The binder covers a mostly helical surface of a carboxymuconolactone decarboxylase-like domain-containing protein from Friedmanniomyces endolithicus, where hydrophobic side chains lie among charged ones. The binder is a 119-residue nanobody, and both chains are numbered sequentially, without an antibody numbering scheme.

Target sequence: MLVGLGEATQGVLPLDAREVVSLVCAAHFGSVYATQAHTEIAMKLKLLSHAQCQSITAGEKAEGMSEVGNLAYETAYFLLNVRGPLSQELWDQCLRAFGKEGTVGLVHYVALCTWTSIALNAAM

Starting nanobody: EVQLVESGGGVVQPGGSLRLSCAASGSTLSRNDVAWYRQAPGKQRELVALIGYGDYTVSADSVKGRFTISRVNAKDTVYLQMNSLRPEDTALYYCYMLEHLGVGFGEYWGQGTLVTVSS

Here is the predicted structure of the unmutated complex.
Amino acid sequence: MLVGLGEATQGVLPLDAREVVSLVCAAHFGSVYATQAHTEIAMKLKLLSHAQCQSITAGEKAEGMSEVGNLAYETAYFLLNVRGPLSQELWDQCLRAFGKEGTVGLVHYVALCTWTSIALNAAM
Amino acid sequence: EVQLVESGGGVVQPGGSLRLSCAASGSTLSRNDVAWYRQAPGKQRELVALIGYGDYTVSADSVKGRFTISRVNAKDTVYLQMNSLRPEDTALYYCYMLEHLGVGFGEYWGQGTLVTVSS
């Protein structure tokens, strides 16, 4: 089921938002490999600048991102760092920016990145 | 083995049009990020246009309004429609695919197709 989840979540996200989530998760779990891989992806595809990738991997919100990039950052950060349900305010912002399918996809992509990051850290 | 094959290059006068095609064997383009890069003599390879899964696109500023990337899933083919061609568009154009592999990625390059815009 993880392959099907990956396909469903990747396909509904703008590409820059996808990479923002990947980098937030990589930073959160301390994955050097994922940090390097997604920095390369974002730069090769011109989705984020090197400075933006460095900010996110340092645990900071990058300047100059798109609206969906900013929301992806805030939502991923919240889901990883704040106990309890996602705030109604962030949920509503995501619905407006991503629609229902995209919002569900964003949340599940954070979950997918979390699952793979834990597995990678365990395997070293 | 994944292979990308470009076609559609050629010689064209300024103001003309060409359509480049990219097809894959050993993988599918419809489920991956696919891009066109170009390299002019003496210059670094540069991203021209990108289409992601779900058909979000990005184009370089130098080609916006003139070049359009598209995908036809039934044919598993990615196209670059190039209009209003200029001599500075002369380059070897490469198809590039980025394949997500969970925590990492694979990257694949085609052999390139030559576009020459000459007056």
């Amino acid at each position: 089921m993880l392959v099907g989840l990956g396909e469903a979540t990747q396909g509904v996200l703008p590409l820059d938002a996808r990479e923002v989530v990947s980098l937030v998760c990589a930073a959160h779990f301390g994955s050097v490999y994922a940090t390097q891989a997604h920095t390369e992806i974002a730069m090769k595809l011109k989705l984020l600048s090197h400075a933006q990738c460095q900010s996110i991997t340092a645990g900071e919100k990058a300047e100059g991102m798109s609206e969906v990039g900013n929301l992806a950052y805030e939502t991923a950060y919240f889901l990883l760092n704040v106990r309890g349900p996602l705030s109604q305010e962030l949920w509503d912002q995501c619905l407006r920016a991503f629609g229902k399918e995209g919002t569900v996809g964003l949340v599940h992509y954070v979950a997918l990145c979390t699952w793979t990051s834990i597995a990678l850290n365990a395997a070293m | 083995e994944v292979q990308l094959v470009e076609s559609g290059g050629g010689v064209v006068q300024p103001g003309g049009s060409l359509r480049l095609s990219c097809a894959a064997s050993g993988s599918t383009l419809s489920r991956n990020d696919v891009a066109w890069y170009r390299q002019a003599p003496g210059k670094q390879r540069e991203l021209v246009a990108l289409i992601g899964y779900g058909d979000y696109t990005v184009s370089a500023d130098s080609v916006k309004g003139r070049f359009t990337i598209s995908r036809v899933n039934a044919k598993d083919t990615v196209y670059l429609q190039m209009n209003s061609l200029r001599p500075e568009d002369t380059a070897l154009y490469y198809c590039y695919m980025l394949e997500h592999l969970g925590v990492g990625f694979g990257e694949y390059w085609g052999q390139g197709t030559l576009v020459t815009v000459s007056s």

At the start, the nanobody's Arg31 and Asp33 in CDR1 and Glu107 in CDR3 form salt bridges with the target's Glu7, Arg18 and Lys44, respectively. CDR2 lies along the target from Gln10 to Leu15, while CDR3 reaches Tyr33, Ala37, Ile41, Thr116 and Leu120. Framework residues meet the target from Lys44 to Lys46.

All structures here are predictions, and every change in binding is a computer model's assessment of them, not a measurement. Each round mutates the nanobody and is compared with the parent sequence, the best design up to that point.

## Round 1: positions 52 and 98

Glycine 52 to arginine in CDR2, together with leucine 98 to phenylalanine in CDR3, makes predicted binding weaker. In the parent, Gly52 grazes the target's Leu15, and Leu98 rests against its Ile41 and Leu45. The variant cannot be placed reliably. An arginine near the target's Arg18 could be repelled, but either mutation may be responsible.

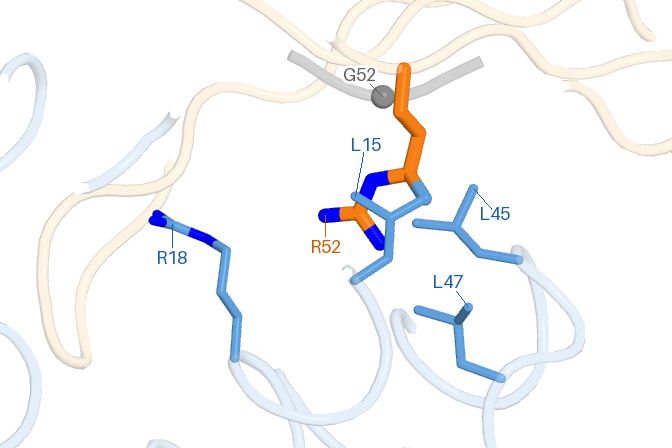
Glycine 52 to arginine near Leu15, Arg18, Leu45 and Leu47, with the old side chain gray, the new one orange and target residues blue. Throughout, dashed lines are the polar contacts of just the one model drawn; the description keeps to bonds found in a majority of the models.

## Round 2: positions 52 and 104

With glycine 52 to phenylalanine and glycine 104 to threonine, predicted binding is weaker. The glycines only skim the target, at Leu15 and Tyr33 respectively. The variant has no dependable binding geometry, so there are no new contacts to show which side chain is poorly accommodated.

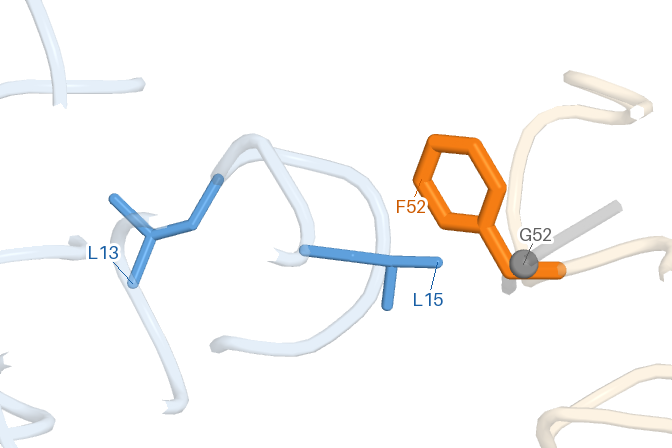
Glycine 52 to phenylalanine, with the target's Leu13 and Leu15.

## Round 3: position 54

Glycine 54 to methionine in CDR2 weakens predicted binding. Gly54 just brushes the target's Gly11, and with methionine the model finds no convincing arrangement of the complex. There may be too little room for a long side chain, or the loop may need glycine's backbone freedom.

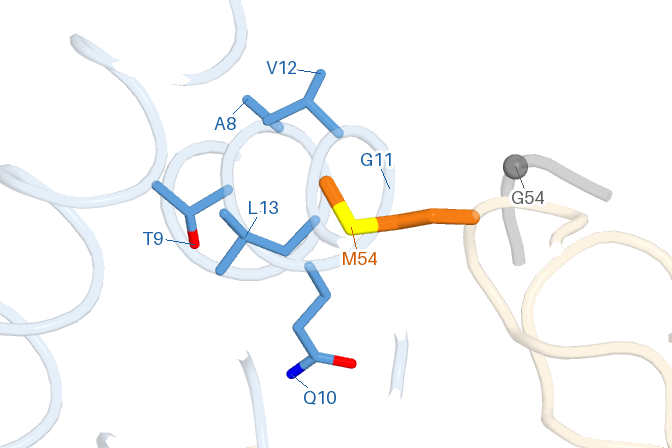
Glycine 54 to methionine, laid onto the parent's pose beside target residues Ala8 to Leu13.

## Round 4: position 33

Predicted binding is weaker after aspartate 33 to asparagine. Asp33 pairs with the target's Arg18 and touches its Leu45, whereas the variant's placement is uncertain. Asparagine keeps nearly the same shape but lacks the negative charge, which suggests that the salt bridge helps anchor the nanobody.

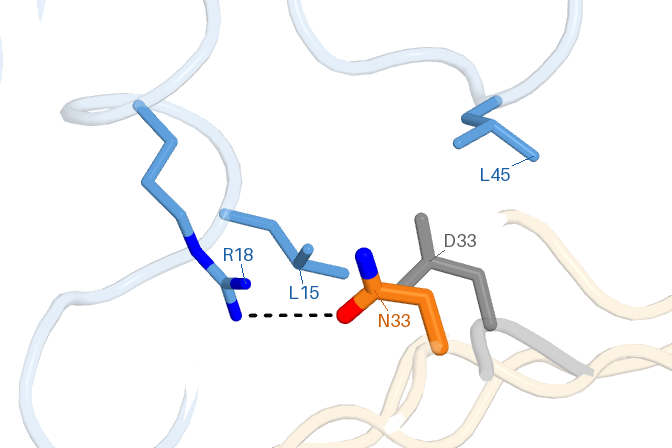
Aspartate 33 to asparagine, with the target's Leu15, Arg18 and Leu45.

## Round 5: positions 53 and 96

Tyrosine 53 to alanine and tyrosine 96 to threonine leave predicted binding about the same. Tyr53 lies against the target's Gln10 and Gly11, while alanine only grazes Gln10 and Leu15. Thr96 gives up Tyr96's faint contact with the target's Lys44 and Leu45. New contacts elsewhere, from the nanobody's Leu101 to Leu2 and its Val103 to Ser22, may compensate. The starting design remains the parent.

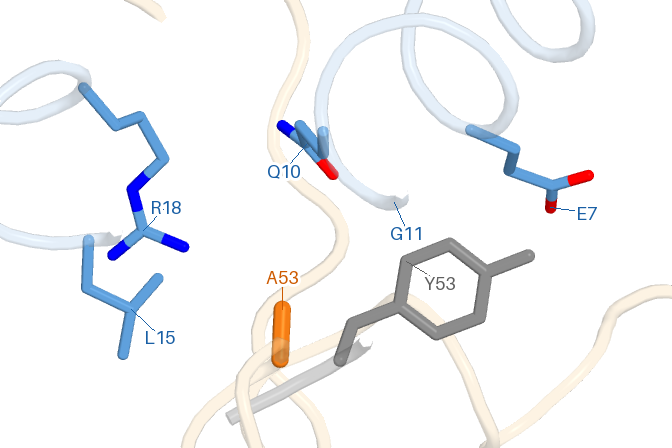
Tyrosine 53 to alanine, with the target's Glu7, Gln10, Gly11, Leu15 and Arg18.

## Round 6: position 58

Valine 58 to lysine in CDR2 gives stronger predicted binding. Valine has no lasting contact with the target, but the longer lysine donates a hydrogen bond to the backbone of its Lys46. The nanobody's Phe105 also gains contact with Lys44, although its Leu47, His100 and Val103 lose some packing. The added reach plausibly accounts for the gain, and Lys58 enters the parent sequence.

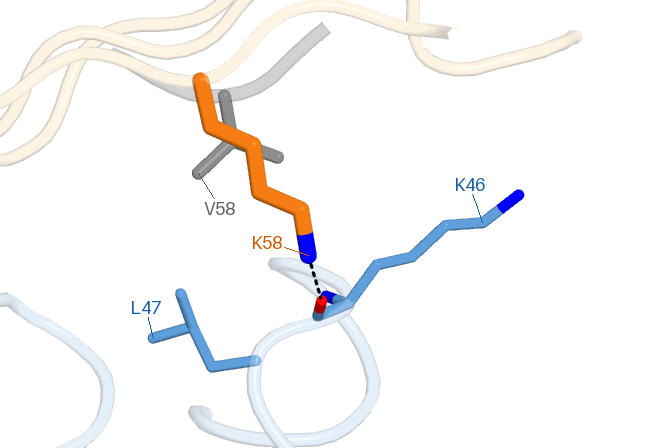
Valine 58 to lysine, with the target's Lys46 and Leu47.

## Round 7: positions 50 and 105

Combining leucine 50 to glycine with phenylalanine 105 to tyrosine yields weaker predicted binding. Leu50 in CDR2 sits against the target's Leu15 and Leu45, and glycine reaches neither. Tyr105 keeps the phenylalanine's contacts with the target's Ala37 and Ile41 but loses Glu40 and Lys44. A gap in the hydrophobic packing is a plausible cause, though the added hydroxyl may contribute.

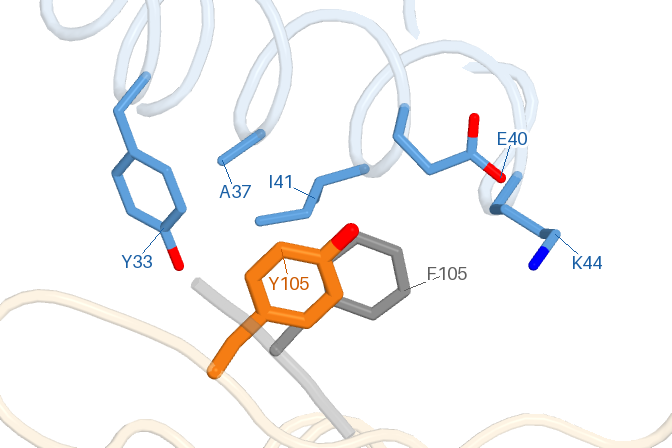
Phenylalanine 105 to tyrosine, with the target's Tyr33, Ala37, Glu40, Ile41 and Lys44.

## Round 8: position 99

Glutamate 99 to threonine in CDR3 strengthens predicted binding. Neither residue makes steady contact with the target, but the nanobody shifts position. Its Tyr37 and Tyr96 settle against the target's Lys44, and its Leu47 against Leu45. Meanwhile, its Asp33 and Leu98 leave Leu45, and its Tyr56 leaves Pro14. The benefit seems indirect, perhaps through loop shape or charge, and the contacts do not settle which. Thr99 is carried forward.

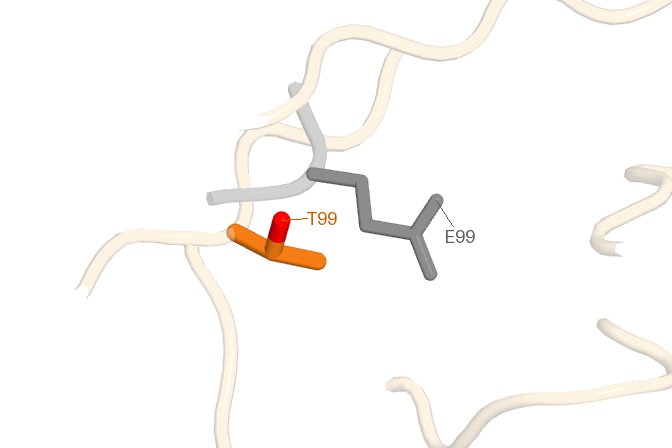
Glutamate 99 to threonine, with no target residue near enough to draw.

## Round 9: position 105

After phenylalanine 105 to valine, predicted binding is essentially unchanged. In the shifted parent, the ring spans the target's Tyr33, Ala37 and Ile41, while valine reaches only Ile41. The nanobody's His100 also loses a backbone hydrogen bond to the target's Gln10. These losses cost surprisingly little, suggesting that a smaller hydrophobic residue suffices. The parent keeps Phe105.

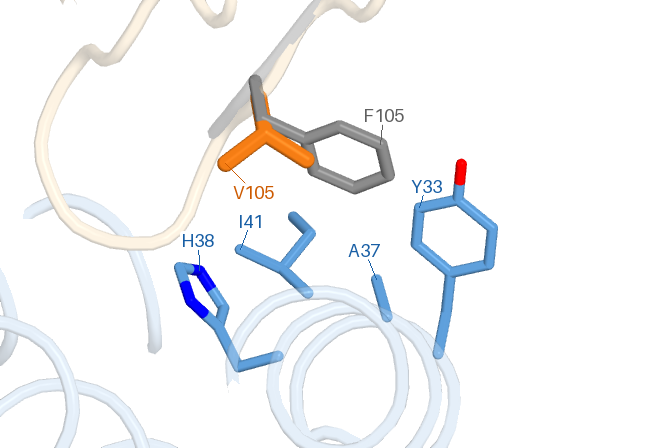
Phenylalanine 105 to valine, with the target's Tyr33, Ala37, His38 and Ile41.

## Round 10: position 53

Tyrosine 53 to valine results in weaker predicted binding. Both residues contact the target's Gly11, but the wider interface undoes several changes from round 8. The nanobody's Tyr37 and Tyr96 lose their packing against Lys44, and its His100 loses the backbone bond to Gln10. Alanine was tolerated here in an earlier parent, alongside another mutation, so size alone is a poor explanation. Valine's branching may disturb how the loop sits.

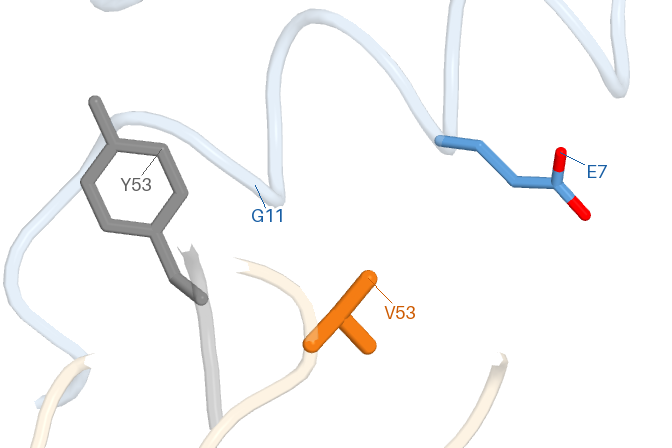
Tyrosine 53 to valine near the target's Glu7 and Gly11, with the old binder laid onto the new pose.

## Round 11: positions 98 and 104

Predicted binding is stronger with leucine 98 to tyrosine and glycine 104 to phenylalanine. Leu98 touches only the target's Ile41 in this parent. Tyr98 extends that contact to Leu15, Glu19 and Leu45 and hydrogen bonds with Glu19 and His38, so its ring and hydroxyl suit a mixed hydrophobic and polar site. Phe104 covers the target's Thr116 and Leu120, where glycine had no steady contact. Both mutations join the parent, and their separate contributions are unknown.

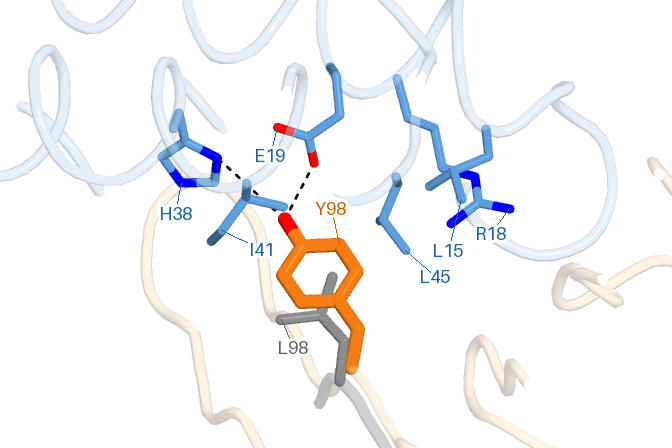
Leucine 98 to tyrosine, with the target's Leu15, Arg18, Glu19, His38, Ile41 and Leu45.

## Round 12: position 105

Phenylalanine 105 to leucine makes little difference to predicted binding. Leucine keeps contact with the target's Ala37 and exchanges Tyr33 and Ile41 for His38. As with valine, the site appears to accept a nonaromatic hydrophobic side chain. Phe105 stays.

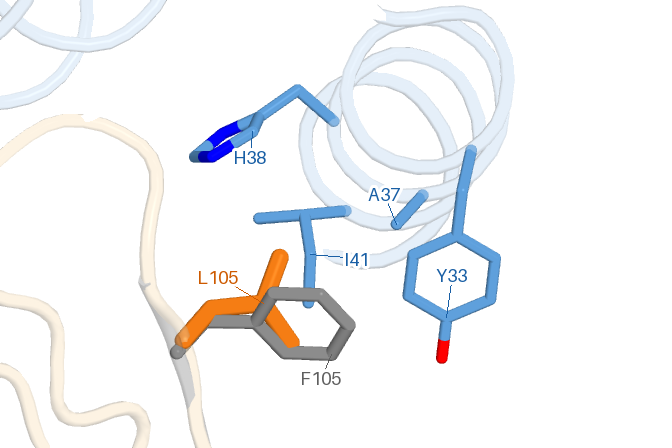
Phenylalanine 105 to leucine, with the target's Tyr33, Ala37, His38 and Ile41.

## Round 13: positions 104 and 107

Phenylalanine 104 to lysine with glutamate 107 to lysine makes predicted binding far weaker. The parent has Phe104 against the target's Thr116 and Leu120, and Glu107 paired with its Lys44. No trustworthy complex emerges for the variant. One lysine would bring charge to a largely hydrophobic patch and the other would face a like charge, so either or both could be the cause.

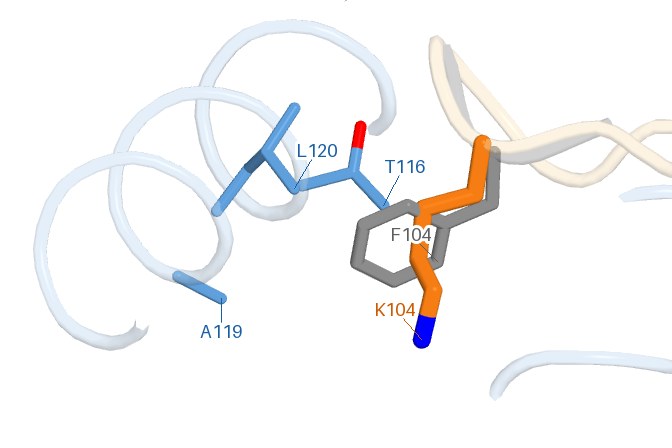
Phenylalanine 104 to lysine, with the target's Thr116, Ala119 and Leu120.

## Round 14: position 31

Arginine 31 to lysine holds predicted binding about level. Both side chains lie against the target's Glu7 and form a salt bridge with it, so either long, positive residue seems to serve. The parent retains Arg31.

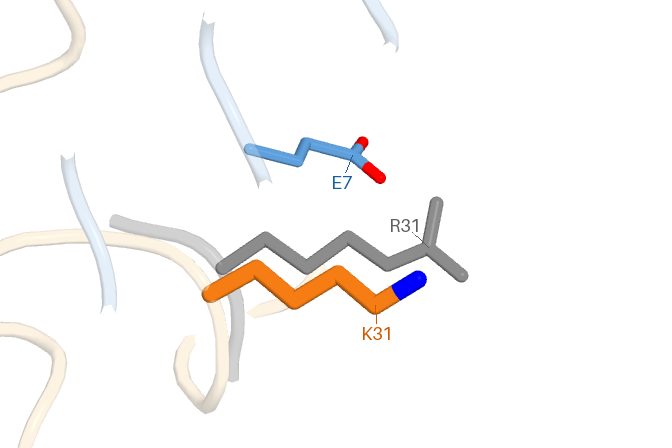
Arginine 31 to lysine, with the target's Glu7.

## Round 15: position 52

Glycine 52 to glutamate produces stronger predicted binding. Gly52 has no steady contact in this parent, whereas glutamate rests against the target's Leu15 and hydrogen bonds to its backbone. The nanobody's Lys58 loses its bond to the Lys46 backbone. A carboxylate can accept a backbone hydrogen bond, which may distinguish it from the arginine and phenylalanine tried earlier, although both came with second mutations in a different parent. Glu52 is kept.

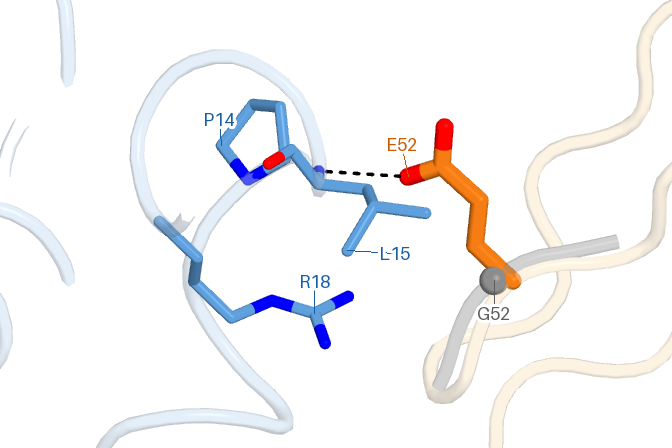
Glycine 52 to glutamate, with the target's Pro14, Leu15 and Arg18.

## What the predictions favor

The best design is the round 15 variant, carrying Glu52, Lys58, Tyr98, Thr99 and Phe104. Its predicted binding is far stronger than that of the starting nanobody, and its interface is modelled with confidence.

Final nanobody: EVQLVESGGGVVQPGGSLRLSCAASGSTLSRNDVAWYRQAPGKQRELVALIEYGDYTKSADSVKGRFTISRVNAKDTVYLQMNSLRPEDTALYYCYMYTHLGVFFGEYWGQGTLVTVSS

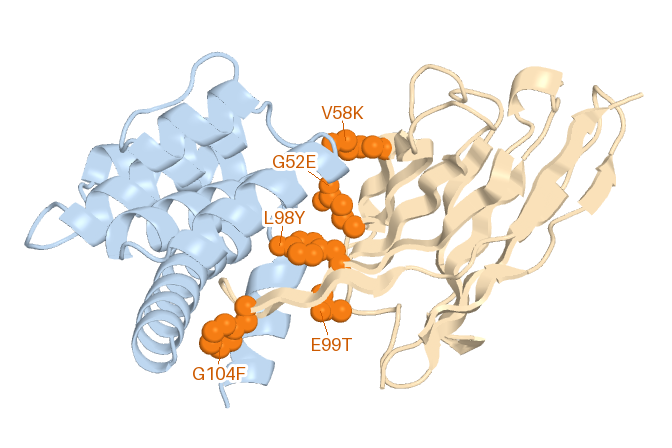
The final complex, with the target pale blue, the nanobody pale orange and side chains that differ from the start as orange spheres.

The predictions favor complementary charges: aspartate at nanobody position 33 for the target's Arg18, arginine or lysine at 31 for Glu7, and glutamate at 107 for Lys44. They also favor glutamate at 52 to meet the Leu15 backbone. Lysine at 58 helps when introduced, though its hydrogen bond does not persist, and threonine at 99 seems to help indirectly.

The target's Leu15, Ile41 and Leu45 call for hydrophobic cover, supplied by the nanobody's Leu47, Leu50 and Tyr98, with the tyrosine also bonding to Glu19 and His38. Phenylalanine at 104, tested together with Tyr98, suits the target's Thr116 and Leu120, while position 105 accepts phenylalanine, leucine or valine. The nanobody's residues 100 to 103, never mutated here, add hydrogen bonds to the target's Gln10, Arg18, His38, Tyr109 and Thr116.

The predictions argue against neutralizing the nanobody's Asp33, placing methionine at 54 or using valine at 53. On the less certain evidence of paired mutations, they also discourage removing the Leu50 side chain, putting arginine or phenylalanine at 52, and introducing lysines at 104 and 107.